Side-chain substitutions in a minibinder against a Staphylococcus lloydii serine hydrolase family protein

The target, possibly a single domain of the protein, has the sequence MTDIVIIHSKLGDATNHWYDWLRNNLQLEGYNVTLFDMADAYSKPLEAWVKTLDEQVNISKNDTYVITHGYGALAGLKYLELQDIDPIEGVFIISGFKEDAKDLDDNLSLDTESLDYENIRKKARQFYGLCAKDDKYVSYKETERLMEILKGTCKIKSHGGHFIDEDGFTTFITLQENIQKIMSK

The 66-residue binder starts as SSEILEELYDAYEDYQAFKSPENRRALLSKLDEVAEASRELGDSELQAAVERFRALGERLKAEEEQ

The two are predicted to dock like this:
Amino acid sequence: MTDIVIIHSKLGDATNHWYDWLRNNLQLEGYNVTLFDMADAYSKPLEAWVKTLDEQVNISKNDTYVITHGYGALAGLKYLELQDIDPIEGVFIISGFKEDAKDLDDNLSLDTESLDYENIRKKARQFYGLCAKDDKYVSYKETERLMEILKGTCKIKSHGGHFIDEDGFTTFITLQENIQKIMSK
Amino acid sequence: SSEILEELYDAYEDYQAFKSPENRRALLSKLDEVAEASRELGDSELQAAVERFRALGERLKAEEEQ
């Protein structure tokens, strides 16, 4: 049974946007899904995110996928960096960033400088990026830059915003289908 | 192998993210394509998509006429 971890963004919690919708749909298909859930995540530093991930997530096998959104991508990558594991199958990065993101955190440059991307690339077999040109919080060029460093793929949509409820994302059908297509290989 | 459905879902999500007349027309065009394919092929997945989006399609057609 494939394990899936979903890491929400700072612009909400586990109950917002599409996270619970995706968990429920993936569970119905027989996957073991952990939806990361952190109280007051918007106000917490990277160290608190990583500590909470360490408490809630146990990567017990290589047949694992991690799905991340916004700041959750930064936290997820740092969490993976710190794991003493053989590579998992894949990481999905929705609206991730390399250096900067508007209005997500005052100290992002310090957080992103702490990441060892060479080590992170050893923790997953493949990295899958998704971003939108009209994202007001994370420039799509930040996501492109991150995916280049991770040597992953990057899909760039003309529209999608930050893929949150306010952008019409209370479901995320194309993400679910892309994930399923990749995992069935 | 639901390439036509993938295109429909992309157009739907584009419209939800940015409700322009151009995105509305693109979504309506994809809905028409799926509806025609559904009638010609009798594919149950296509038929389900037609019913799933029927009410939205009717609302968007009304908006287009205004």

The site spans target residues K155 to K181, running from a strand through a loop into a helix. All structures and outcomes here are computational predictions, judged at the interface rather than measured. Each design is compared with the parent sequence, meaning the best found so far.

The first design, E6Q+D10S+E13R, alters the binder's first helix. E6 and D10 form salt bridges with target K181 and K155/K157 respectively, while E13 rests against F169 and hydrogen-bonds to T174 and the I173/T174 backbone. This binder is predicted to engage the target far less tightly than the parent. It has no reliable placement, perhaps because acids are removed beside target lysines.

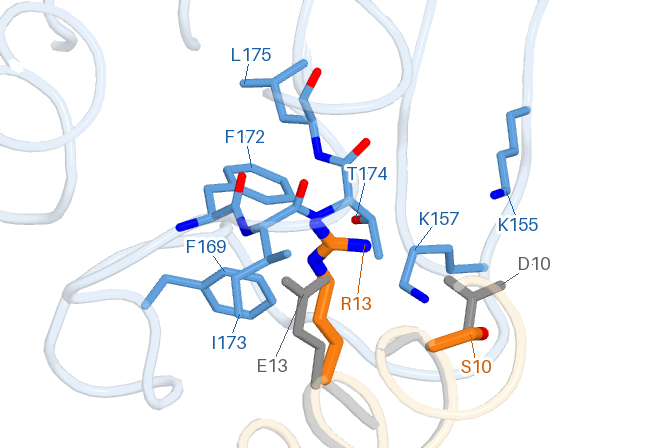
E13R and D10S overlaid on the parent pose near target K155, K157 and T174, with old side chains gray, new ones orange and target residues blue. In every panel, a dashed line is a polar contact in that particular model; only those that persist from model to model count as bonds in the text.

E13A+Q16K+R52E changes E13 along with Q16, which grazes target D167 and G168, and R52, which grazes I173. For predicted binding, the combination is strongly detrimental. No dependable pose emerges, and the three effects cannot be separated here.

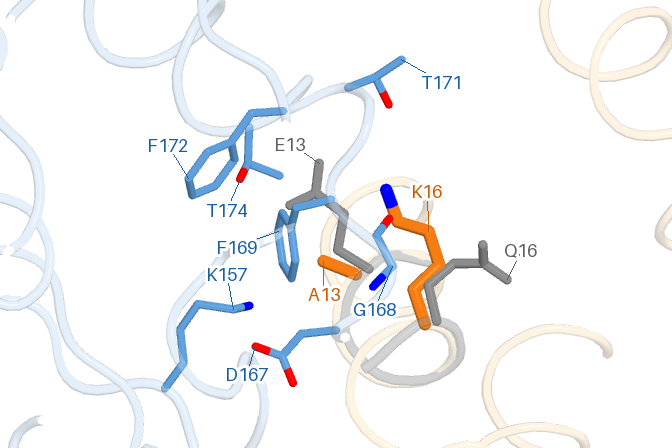
E13A and Q16K overlaid on the parent pose near target D167, G168 and T174.

E13A alone removes the carboxylate that meets the target backbone. The variant is dropped, with much weaker modelled binding. Its position is uncertain, probably because alanine's methyl group cannot accept those hydrogen bonds.

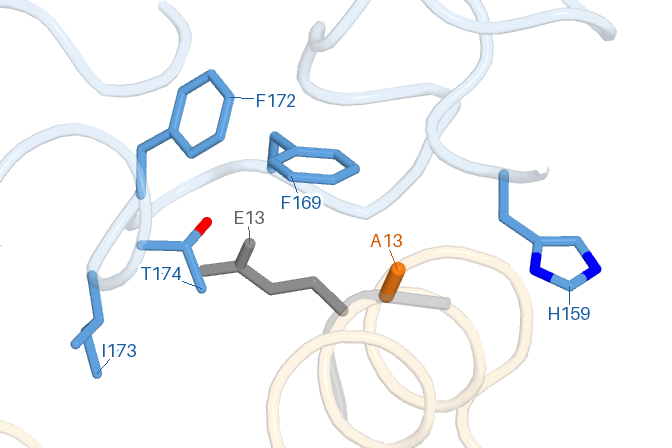
E13A with target F169, I173 and T174.

E13Q replaces the same carboxylate with a similarly sized amide. Predicted affinity falls steeply. Again no pose is convincing, suggesting that shape is insufficient and that the backbone NH groups at the start of this target helix prefer a negative charge.

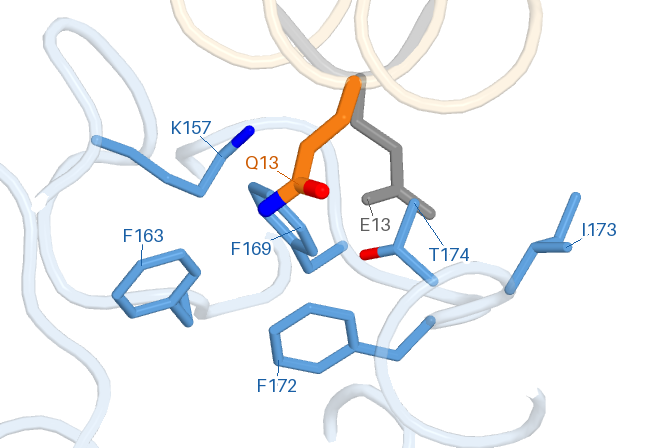
E13Q overlaid on the parent pose near target K157, I173 and T174.

Q16M alters the residue that brushes target D167 and G168. The resulting binder is predicted to hold the target more tightly and becomes the parent. M16 makes the same marginal contacts, while binder R52 now packs against I173. The local contacts do not explain the gain.

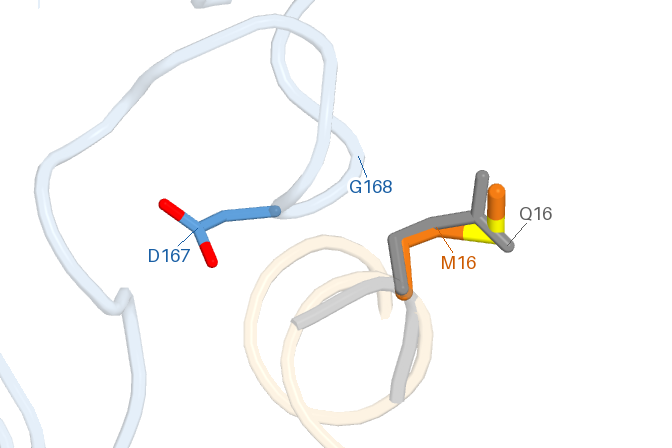
Q16M with target D167 and G168.

E6K+F18M+N23I changes E6, paired with target K181, and F18 and N23, which contact H159 closely and faintly, respectively. The set is detrimental to computed binding. M18 and I23 both lie against H159, but K6 faces K181 and binder S1 loses a hydrogen bond to E177. Repulsion between the lysines may contribute.

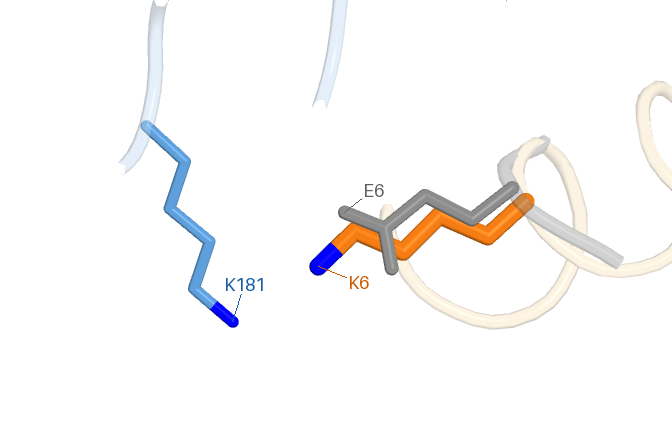
E6K with target K181.

S2D changes a serine with no lasting target contact. This variant is discarded, as it is predicted to bind worse. D2 finds no partner either, and the S1 bond to target E177 disappears, a possible indirect cause.

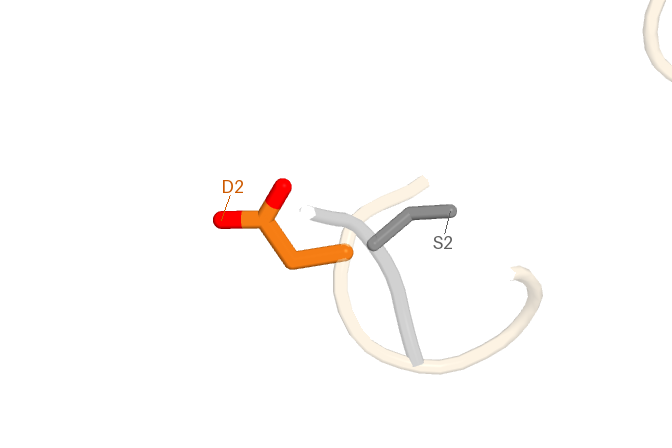
S2D, with no target residue close enough to be drawn.

S1D+D10L+D14L replaces that hydrogen-bonding serine and the aspartates paired with target K155 and K157. Expected affinity drops sharply. The binder cannot be placed with confidence, plausibly because leucines leave the lysines without countercharges, although S1D may share responsibility.

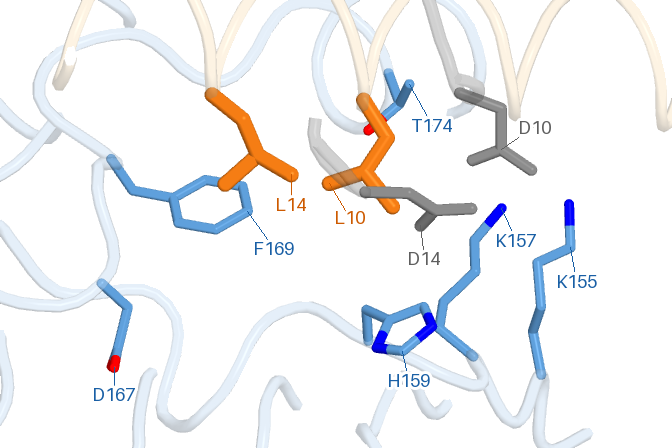
D10L and D14L with target K155, K157 and H159.

E6D shortens the acid paired with target K181. The binder bearing it is predicted to engage far less tightly. D6 keeps the salt bridge but lies near the like-charged E177. Since E6 did so too in the starting design, these contacts hardly account for so large a loss.

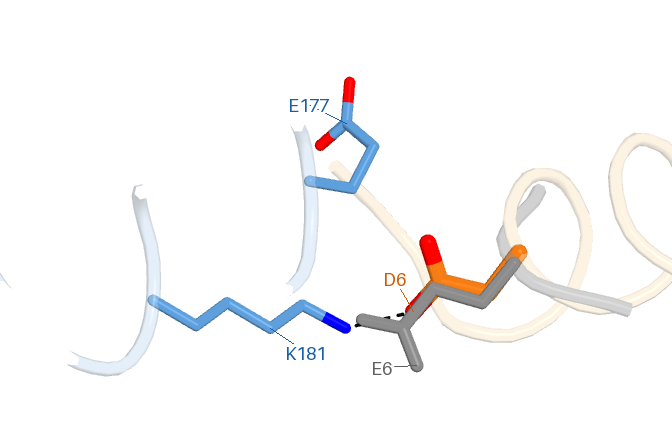
E6D with target E177 and K181.

D10S+Y12E+N23L alters D10, which bridges to target K155 and K157, Y12, which leans on I173, and N23, at the edge of H159. Together they are highly detrimental to modelled binding. No trustworthy pose results; lost salt bridges and a charge beside a hydrophobic residue are both possible causes.

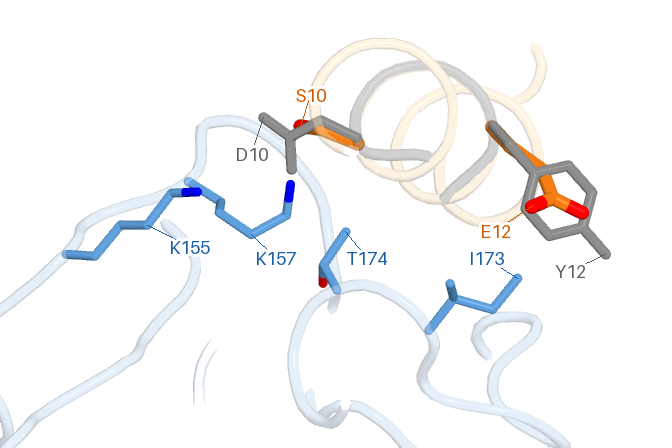
D10S and Y12E overlaid on the parent pose near target K155, K157 and I173.

Y9R replaces a ring lying across target I173 and E177. The variant is rejected, with predicted binding much reduced. Its placement is unresolved, suggesting that possible pairing with E177 cannot compensate for lost aromatic packing.

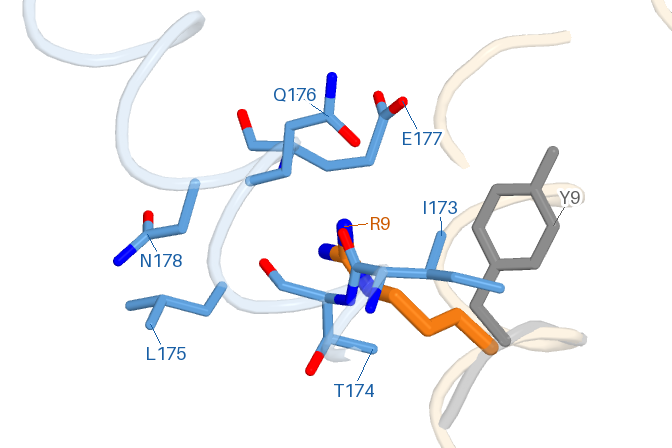
Y9R overlaid on the parent pose near target I173, T174 and E177.

S2D+E13D+F53Y changes the contact-free S2, the backbone-binding E13, and F53, which skims target I173 from the third helix. Predicted affinity rises, making this the parent. The pose shifts: D2 pairs with K181, Y53 hydrogen-bonds to E177, and D13 retains the hydrogen bonds of E13 while adding a salt bridge to K157.

Binder E6 also switches from K181 to K155 and Y9 gains contact with T174, while the S1–E177 and D14–K157 links are lost. No substitution can be credited individually, and S2D was unfavorable alone. Still, tolerance of aspartate fits a need for negative charge at position 13.

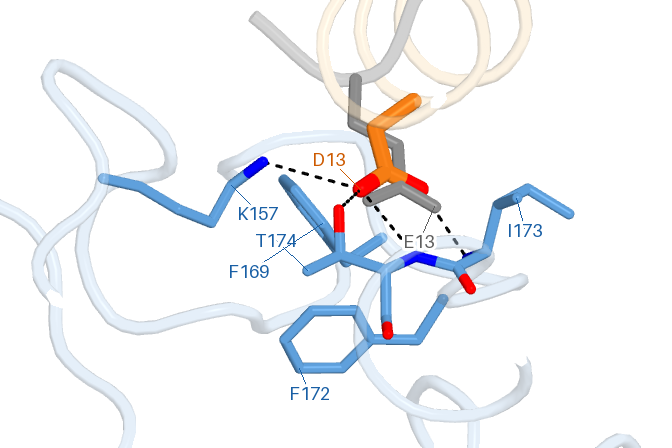
E13D with target K157, F169, I173 and T174.

E45R reverses a third-helix charge now paired with target K181. This binder is expected to engage less tightly than the parent. R45 lies against K181, and repulsion replacing attraction probably outweighs a new hydrogen bond from binder D10 to T174.

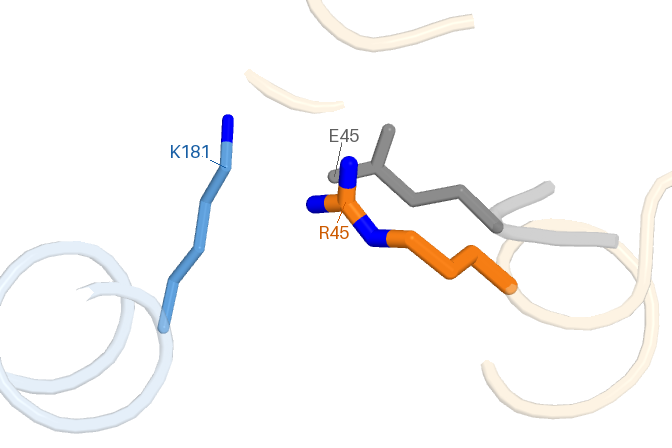
E45R with target K181.

A49K lengthens a third-helix residue that has no persistent target contact. For predicted binding it is beneficial, and it joins the parent sequence. K49 packs against target E177 and forms a salt bridge with it, while binder E6 gains a hydrogen bond to N178. Lysine likely supplies the reach and complementary charge that alanine lacks.

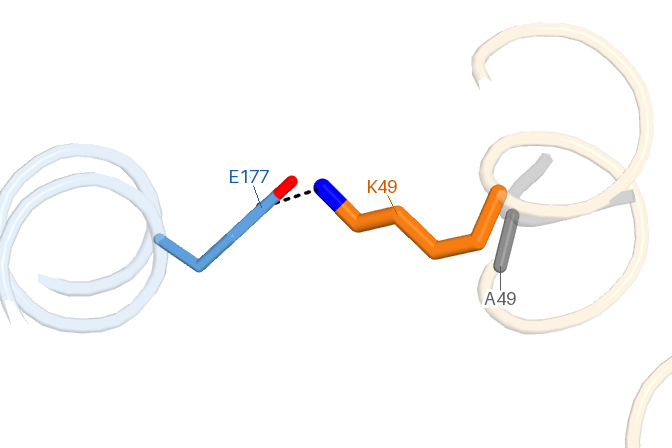
A49K with target E177.

E6G+D14N+R52D alters E6, which engages target K155 and N178, D14, which hydrogen-bonds to H159, and R52, which now bonds to E177 and Q180. The variant is set aside, with far poorer computed binding. No reliable pose is found. Glycine may loosen the helix and D52 may repel E177, but neither effect is isolated.

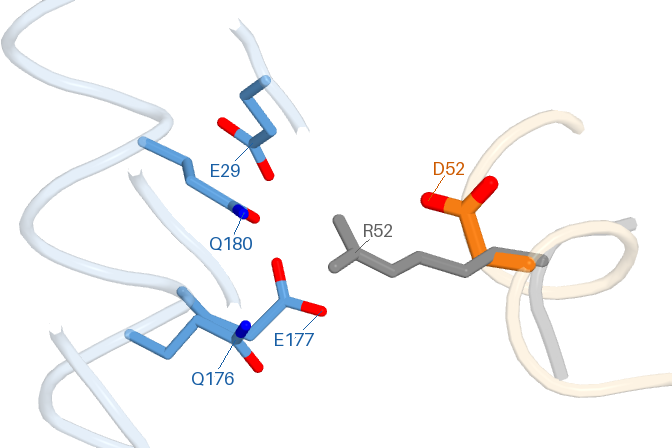
R52D overlaid on the parent pose near target E29, E177 and Q180.

Y9R returns in the current parent, where the tyrosine covers target I173, T174 and E177 and hydrogen-bonds to E177. Predicted affinity plunges. The pose is again uncertain, supporting the inference that this surface suits a broad ring better than a flexible cation.

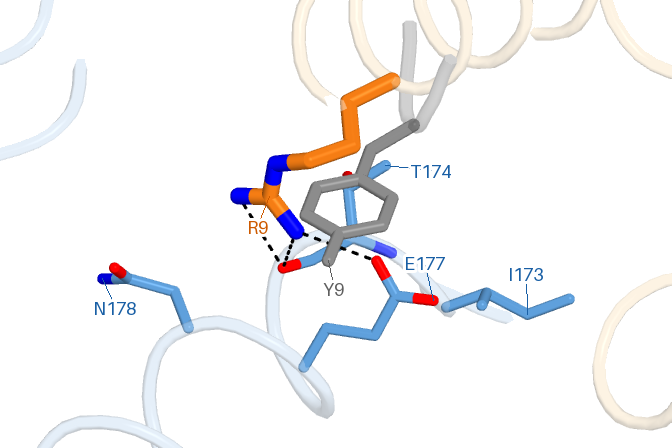
Y9R with target I173, T174 and E177.

R52F replaces the arginine that forms a salt bridge with target E177 and a hydrogen bond with Q180. The binder is modelled to engage less tightly. F52 only brushes E177, and the binder–target contacts E6–N178, D13–F172 and D14–H159 are lost. A nonpolar ring probably cannot replace arginine's charge and hydrogen-bond donors.

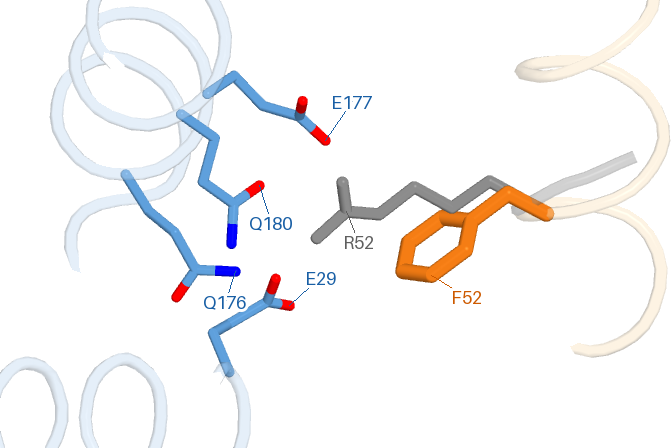
R52F with target E177 and Q180.

The best design carries S2D+E13D+Q16M+A49K+F53Y and is predicted to bind far better than the start, with a confidently modelled interface. Its sequence is SDEILEELYDAYDDYMAFKSPENRRALLSKLDEVAEASRELGDSELQAKVERYRALGERLKAEEEQ

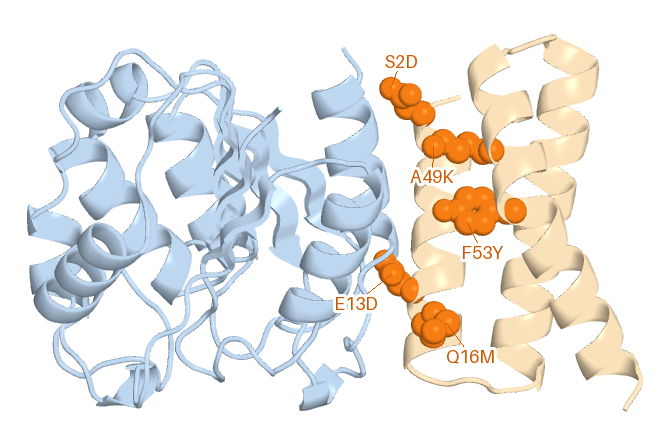
The final complex, with the target pale blue, the binder pale orange and side chains that differ from the start as orange spheres.

The predictions favor a binder with a carboxylate at position 13, facing the target's I173/T174 backbone, and tyrosine at 9, covering I173, T174 and E177, with Y12 also against I173. They favor acids opposite the target lysines, with binder E6 at K155, D10 and D13 at K157, and E45 at K181. Target E177 suits cations and hydrogen-bond donors, supplied by binder K49, R52 and Y53. Support for D2, D10, Y12, D14 and Y53 comes only from contacts and combined substitutions, and the preference for methionine at 16 is unexplained.

The predictions disfavor alanine or glutamine at binder position 13, arginine at 9, phenylalanine at 52 and positive charge facing target K181. Even a charge-preserving change such as E6D can be costly in the models, so each acid's length needs judging at its own position.